The target was a response regulatory domain-containing protein.

Target sequence: MNVMIVESRAELGALWMRHLQRQGYEVTLVMDQDAAIAALYQTDFDVIILDLVLEKGSAFAVADFASYRRPDARVIFVTNTSFFSDGSIFAHAPNACAFVQTETPPEDLAAMIEHYAAPR

Starting minibinder sequence: SREREKRNAAKYFLGFLLKIKGKSDEYRKFYKEILEDLKKGDLSFNEILDKIEKFLESKGEDEAAKIAENIFLYIKELFDNPKELYEVIEELL

Predicted structure:
Amino acid sequence: MNVMIVESRAELGALWMRHLQRQGYEVTLVMDQDAAIAALYQTDFDVIILDLVLEKGSAFAVADFASYRRPDARVIFVTNTSFFSDGSIFAHAPNACAFVQTETPPEDLAAMIEHYAAPR
Amino acid sequence: SREREKRNAAKYFLGFLLKIKGKSDEYRKFYKEILEDLKKGDLSFNEILDKIEKFLESKGEDEAAKIAENIFLYIKELFDNPKELYEVIEELL
């Protein structure tokens, strides 16, 4: 099962990556738009963990490309704000499945990934 | 296609704007101001983003302001001017 993490904060990305790797996921960690798009060309991801704020590039460009190139991939958005906590900003994005805050414990994130990546 | 990308970028920005619209009366007035700015085309994308960032920061919504900047990075790659963006948003409304 393939998971991509798009996160500019290296310590947070590494924390999530290690936790998910312990759960047996194949994890790709990238830090910006260009790297995320390159990875999407190379690999079918089951789940994409996408921070809405990137240091370089736009998370929205990544989300749109993912919906086009990898329409079966499920996108979990990550943010620091409750302003978007109901997920309404992504009502038109067919791949969007969840909206979580940065403080979400890694075990809760892993449980969400298991739900959305599960075959149904 | 470039047209699909434009519509999707506009949908992200519209979703952002609709969240602002629903916050309170003060936010609703700001929403209407931004729509009018887009329609008139008197301001650049950077000037409109600056207005959005300053408004949200004045409300303590600094992370929402960063999200707006991220949306505008994508929009500026796709649209030539704010009036072009307004035309797509109006169709979605």
């Amino acid at each position: 099962m393939n998971v991509m993490i798009v996160e500019s904060r290296a310590e947070l990305g590494a924390l999530w990556m290690r936790h998910l790797q312990r759960q047996g996921y194949e994890v790709t960690l990238v830090m910006d738009q260009d790297a995320a798009i390159a990875a999407l060309y190379q690999t079918d991801f089951d789940v994409i963990i996408l921070d809405l704020v990137l240091e370089k590039g736009s998370a929205f460009a990544v989300a749109d490309f993912a919906s086009y190139r990898r329409p079966d991939a499920r996108v979990i958005f990550v943010t620091n704000t409750s302003f978007f906590s109901d997920g309404s900003i992504f009502a038109h994005a067919p791949n969007a499945c969840a909206f979580v805050q940065t403080e979400t414990p890694p075990e809760d994130l892993a449980a969400m990934i298991e739900h959305y990546a599960a075959p149904r | 296609s470039r047209e699909r990308e434009k519509r999707n970028a506009a949908k992200y920005f519209l979703g952002f704007l609709l969240k602002i619209k629903g916050k309170s009366d003060e936010y609703r007035k700001f929403y209407k101001e931004i729509l009018e700015d887009l329609k008139k085309g008197d301001l650049s994308f950077n000037e409109i983003l600056d207005k959005i960032e300053k408004f949200l920061e004045s409300k303590g919504e600094d992370e929402a302001a960063k999200i707006a900047e991220n949306i505008f990075l994508y929009i500026k790659e796709l649209f030539d001017n704010p009036k072009e963006l307004y035309e797509v948003i109006e169709e979605l409304l």

Nothing was measured experimentally; all structures and effects on binding were computed predictions.

## Round 1: K23Y

According to the structural model, K23Y left binding essentially unaffected. Lysine and tyrosine at this helix 1 position both rested against target Phe83. Binder Lys19 gained a hydrogen bond to that residue's backbone without evident benefit, and the starting design remained the reference.

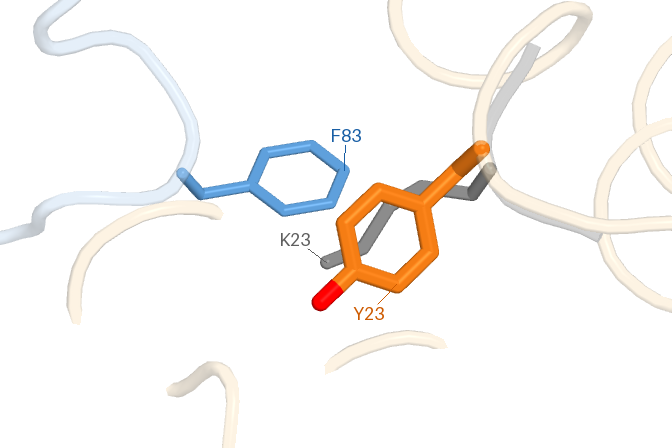
K23Y beside target Phe83, with the old side chain in gray, the new one in orange and the target in blue. The close-ups each come from a single predicted structure, whose polar contacts are dashed; the discussion ignores those that don't recur across predictions.

## Round 2: I67L

In short, I67L was predicted to weaken binding. Like isoleucine, leucine in helix 4 touched target Leu52, Phe60 and Phe84, so the contacts did not explain the loss. Its different branching may have fitted this hydrophobic patch less well.

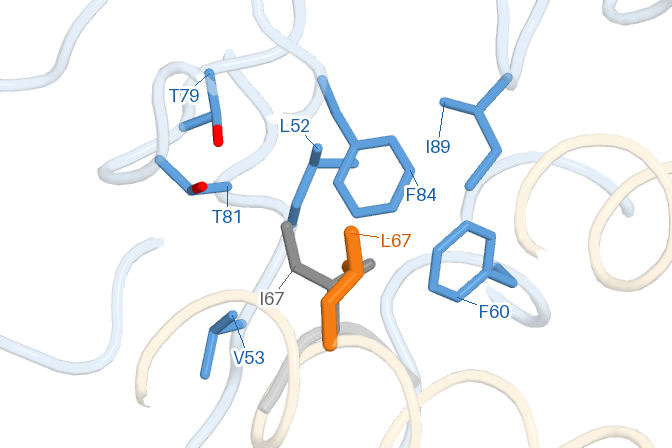
I67L among target residues including Leu52, Phe60 and Phe84.

## Round 3: N8H

Under N8H, predicted affinity hardly moved. Histidine in helix 1 lay against target Asp64 and hydrogen-bonded to it, as asparagine had, suggesting that either polar side chain could serve this carboxylate. Binder Glu77 also gained a hydrogen bond to target Gln33, but the replacement was not kept.

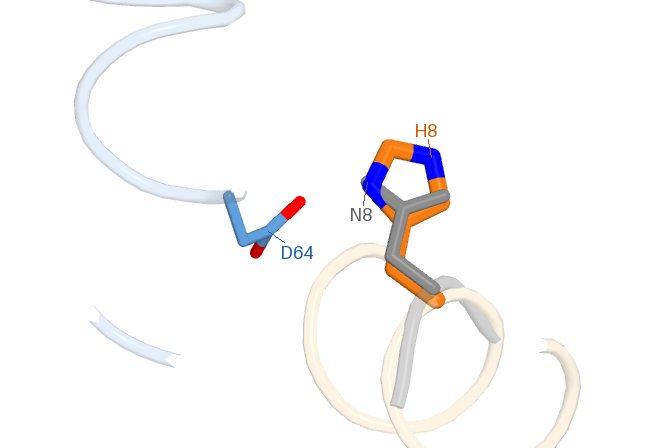
N8H beside target Asp64.

## Round 4: I67V

With I67V, the complex was expected to form about as readily. Valine, smaller than isoleucine but likewise β-branched, still reached target Leu52, Phe60 and Phe84, while binder Lys19 lost contact with target Phe84. The reference was unchanged.

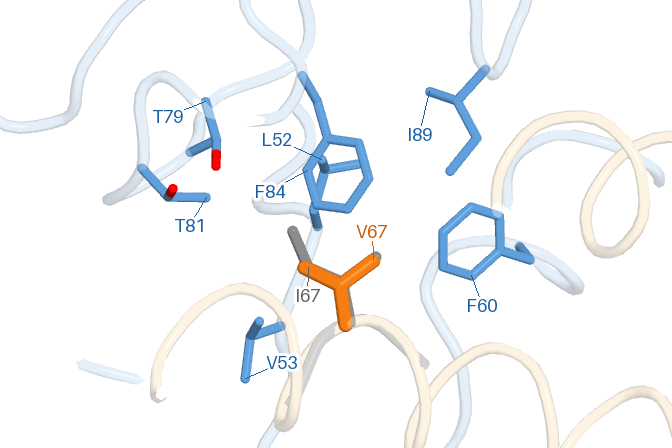
I67V with target Leu52, Phe60, Phe84 and their neighbours.

## Round 5: I67D

The model indicated that I67D greatly decreased binding. Isoleucine had lain against target Leu52, Phe60 and Phe84, whereas the aspartate variant could not be placed reliably. Burying a carboxylate among these nonpolar side chains would probably strip it of water without supplying a polar partner.

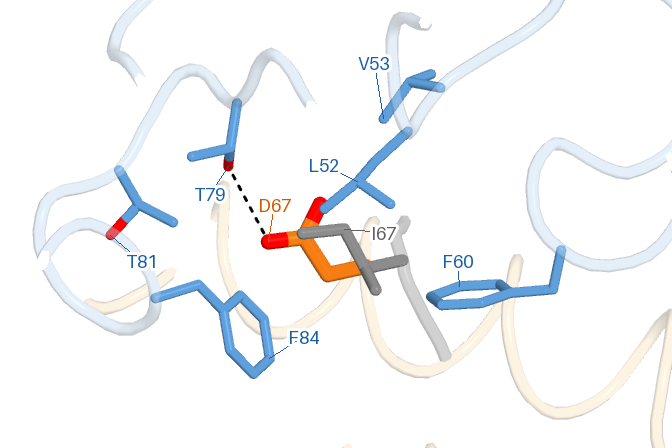
I67D and nearby target residues, including Leu52, Phe60 and Phe84.

## Round 6: L56T

For L56T, the expected result was worse binding. Binder Leu56 in helix 3 had only grazed target Phe83, and threonine made no persistent target contact, although binder Lys19 gained a hydrogen bond to the Phe83 backbone. The smaller, more polar threonine may have supported the binder's own helical packing less well.

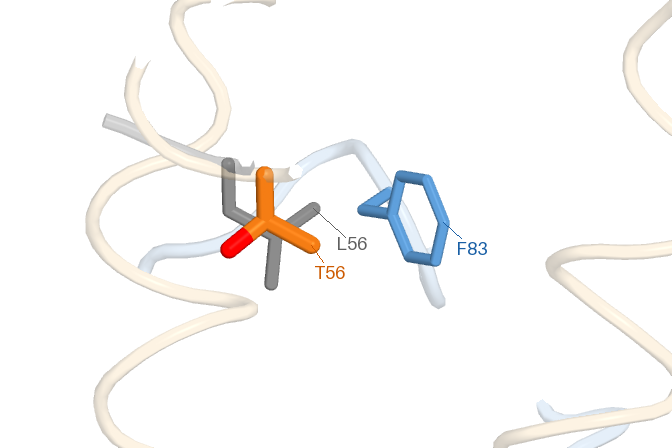
L56T near target Phe83.

## Round 7: D42E and Y74F

Under D42E and Y74F, computed affinity stayed about level. Binder loop position 42 had no lasting target contact in either form. In helix 4, Phe74 kept tyrosine's contacts with target Phe60, Ala61 and Asp64 but lost the hydrogen bond to Asp64, suggesting that the hydroxyl was dispensable. Binder Tyr12 also reached target Ala93. The pair was not retained.

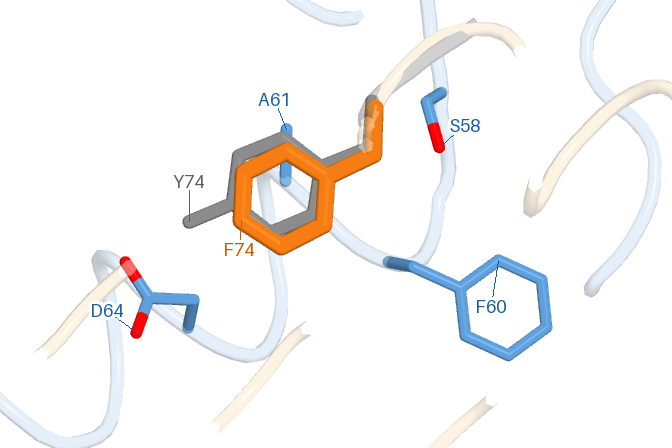
Y74F with target Ser58, Phe60, Ala61 and Asp64.

## Round 8: Y12R and N70K

With Y12R and N70K, the complex was predicted to form far less readily, and no dependable binding geometry emerged. Binder Tyr12 had touched target Phe60 and Phe90, while binder Asn70 had met target Phe60 and hydrogen-bonded to Ser58 and Ala59. Positive charges were plausibly unsuited to this largely nonpolar surface, although neither replacement could be blamed individually.

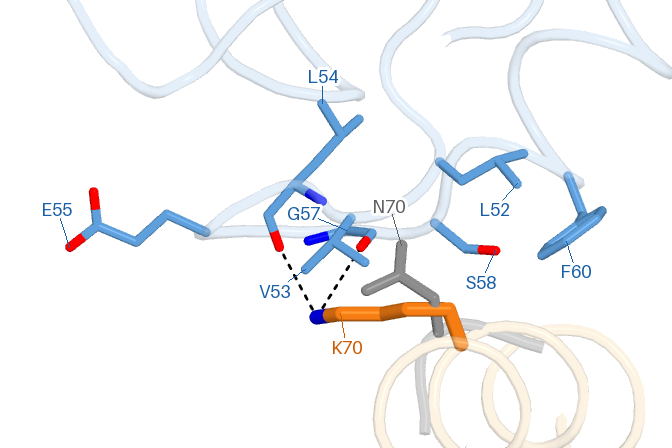
N70K with target residues including Val53, Ser58 and Phe60.

## Round 9: K19S and Y74F

According to the model, K19S with Y74F increased binding, and this design became the reference. In helix 1, Ser19 still touched target Phe84 but gave up lysine's contact with Phe83 and salt bridge to Asp86. Binder Phe74 again kept the ring contacts without the hydrogen bond to target Asp64.

Elsewhere, binder Lys23 gained a hydrogen bond to the target Phe83 backbone, binder Leu14 met target His92, and binder Tyr12 exchanged target Phe90 for Ala93. The neutral result of round 7 pointed toward a role for K19S, but that replacement was not tested alone.

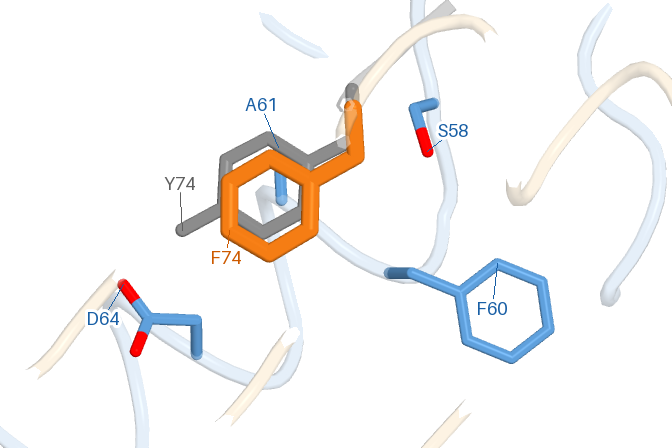
Y74F beside target Ser58, Phe60, Ala61 and Asp64.

## Round 10: N70Q

In brief, N70Q was predicted to strengthen binding, and it was carried into the reference. Binder Asn70 had already hydrogen-bonded to the backbone of target Gly57 and Ala59. Glutamine kept those bonds, added another to the Leu54 backbone and reached target Leu52 and Val53 as well as Phe60. Its extra methylene apparently fitted the amide better into this loop, outweighing reduced contact with target Ser58 and the separation of binder Tyr12 and Leu14 from target Ala93 and His92, respectively.

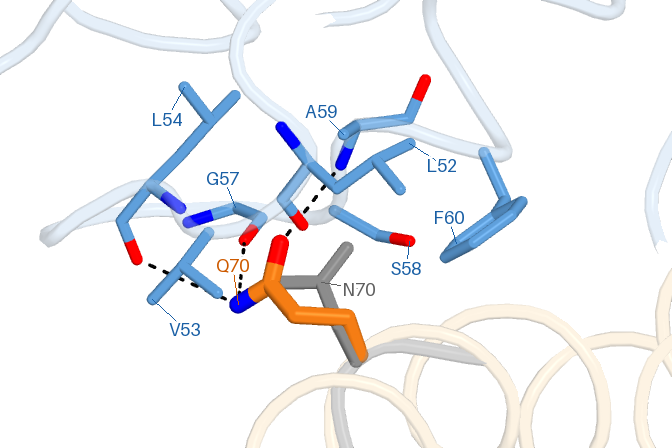
N70Q with target residues including Leu52, Val53, Leu54, Gly57 and Ala59.

## Round 11: Y12W and Q70N

Under Y12W and Q70N, predicted affinity moved downward. Binder Trp12 extended beyond target Phe60 to Phe77, Ile89 and Ala93, but binder Phe16 lost its own contact with Ile89. Binder Asn70 no longer reached target Leu52, Val53 or Leu54. Round 10 suggested that this reversion was costly, leaving tryptophan's own effect uncertain.

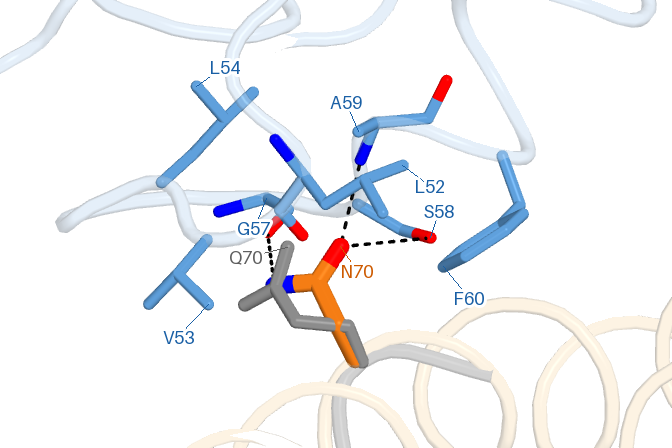
Q70N with target Leu52, Val53, Leu54 and neighbouring residues.

## Round 12: F74K

With F74K, the complex was expected to form much less readily. Lysine retained contact with target Ala61 but lost Phe60 and Asp64. Binder Gln70 also lost its contact with target Leu52 and its hydrogen bonds to Gly57 and Ala59. No salt bridge to Asp64 appeared, and the ring had probably both covered Phe60 and steadied the adjacent helical turn.

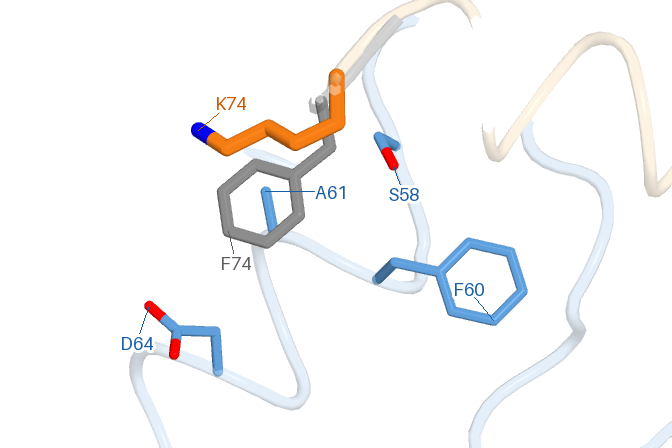
F74K with target Ser58, Phe60, Ala61 and Asp64.

## Round 13: I67V

In the structural model, I67V increased binding, and it joined K19S, N70Q and Y74F in the reference. Both side chains touched target Leu52, Phe60 and Phe84, so the contacts offered no explanation. Because the same replacement had been neutral in round 4, its benefit appeared to depend on context, perhaps on binder Gln70 now sharing target Leu52.

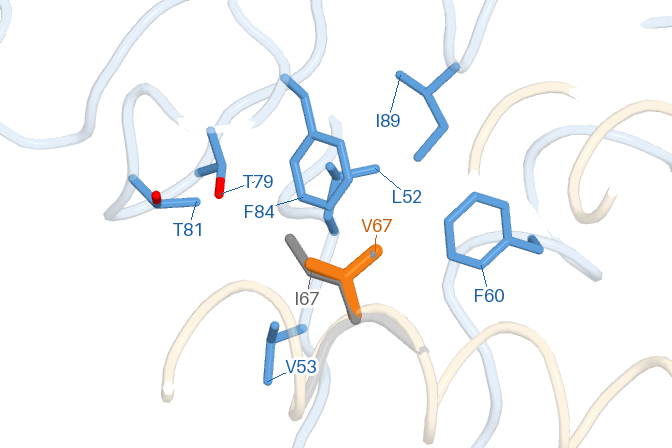
I67V among target residues including Leu52, Val53, Phe60 and Phe84.

## Round 14: Y12F

For Y12F, the predicted result was essentially no change in binding, and the reference kept tyrosine. Phenylalanine preserved the contacts with target Phe60 and Ala93 and added Ala63 and Pro94. The hydroxyl thus seemed unnecessary, and the broader contact brought no evident advantage.

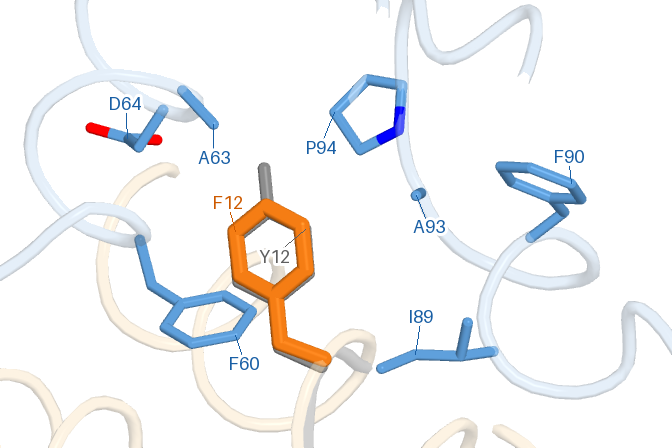
Y12F with target residues including Phe60, Ala63, Ala93 and Pro94.

## Round 15: R4K and Y27W

Under R4K and Y27W, computed affinity fell. Binder Arg4 in helix 1 had formed a salt bridge with target Asp64 and leaned on Tyr68, whereas lysine merely brushed Tyr68. In helix 2, Trp27 touched target Phe83 as tyrosine had, while binder Gln70 lost target Leu52. Losing arginine's reach and flat guanidinium group was a plausible cause, but the replacements were not separated.

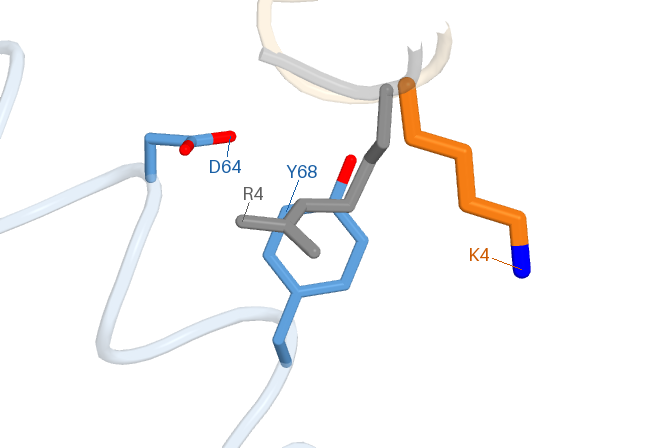
R4K beside target Asp64 and Tyr68.

## Round 16: Q70N and I71L

With Q70N and I71L, the complex was predicted to form about as readily, and the reference stood. Binder Asn70 lost target Leu52, Gly57 and Phe60 but, unlike in round 11, retained Val53 and the hydrogen bond to Leu54. Binder Leu71 met target Phe60 as isoleucine had. Leu71 or the Val67 background may have helped accommodate the shorter amide.

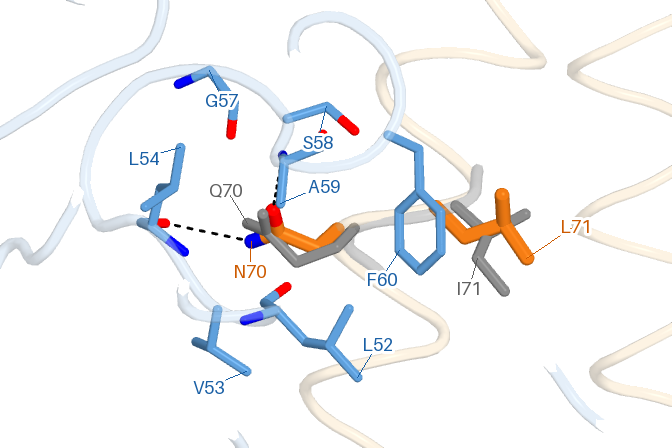
Q70N and I71L with target residues including Val53, Leu54 and Phe60.

## Round 17: E63D and L73Y

According to the model, E63D with L73Y decreased binding, and the pair was discarded. In helix 4, Asp63 kept glutamate's contacts with target Asn80 and Thr81, and Tyr73 settled against target Gly57 and Ser58, which leucine had only skimmed. These contacts neither explained the loss nor singled out a replacement.

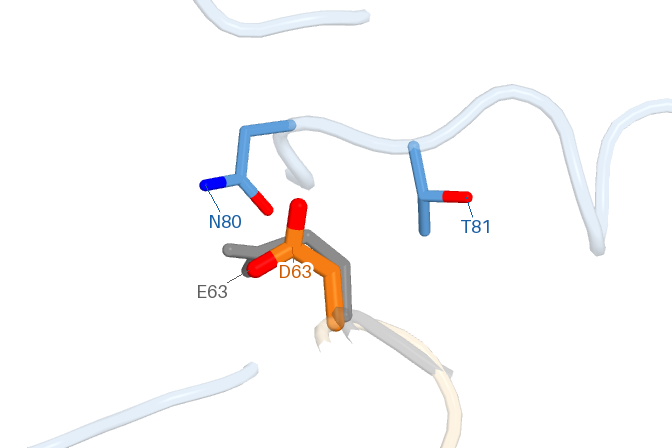
E63D beside target Asn80 and Thr81.

## Final design and target preferences

The best design carried K19S, I67V, N70Q and Y74F. It was predicted to bind far better than the starting design, with a confidently modelled interface.

Final sequence: SREREKRNAAKYFLGFLLSIKGKSDEYRKFYKEILEDLKKGDLSFNEILDKIEKFLESKGEDEAAKVAEQIFLFIKELFDNPKELYEVIEELL

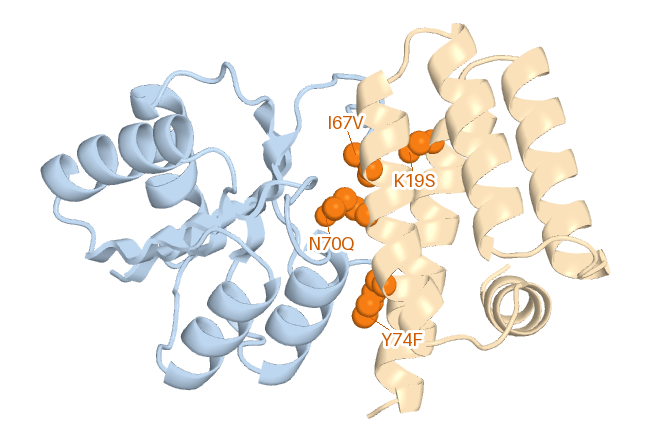
The whole final complex, with the target in pale blue, the binder in pale orange and side chains differing from the start as orange spheres.

The predictions favored hydrophobic cover for target Leu52, Phe60 and Phe84. This came from a β-branched residue at binder position 67, preferably valine in the final context, aromatic rings at 12, 16 and 74, and an aliphatic residue at 71. At position 70, they favored a neutral amide able to hydrogen-bond to the target backbone around Leu54 to Ala59, with glutamine's advantage apparently depending on its neighbours.

Around this centre, binder Ile20, Lys23, Tyr27, Leu56, Glu61 and Ala64 surrounded target Phe83, while binder Arg4 and a hydrogen-bonding residue at position 8 engaged target Asp64. Serine at binder position 19 was favored alongside Phe74, despite the lost salt bridge.

The predictions most strongly disfavored charge at the hydrophobic centre, as in I67D, F74K and Y12R with N70K. They also argued against I67L, L56T and the pairs Y12W with Q70N, R4K with Y27W, and E63D with L73Y. Neither a conservative replacement nor a larger ring with more contacts guaranteed better predicted binding.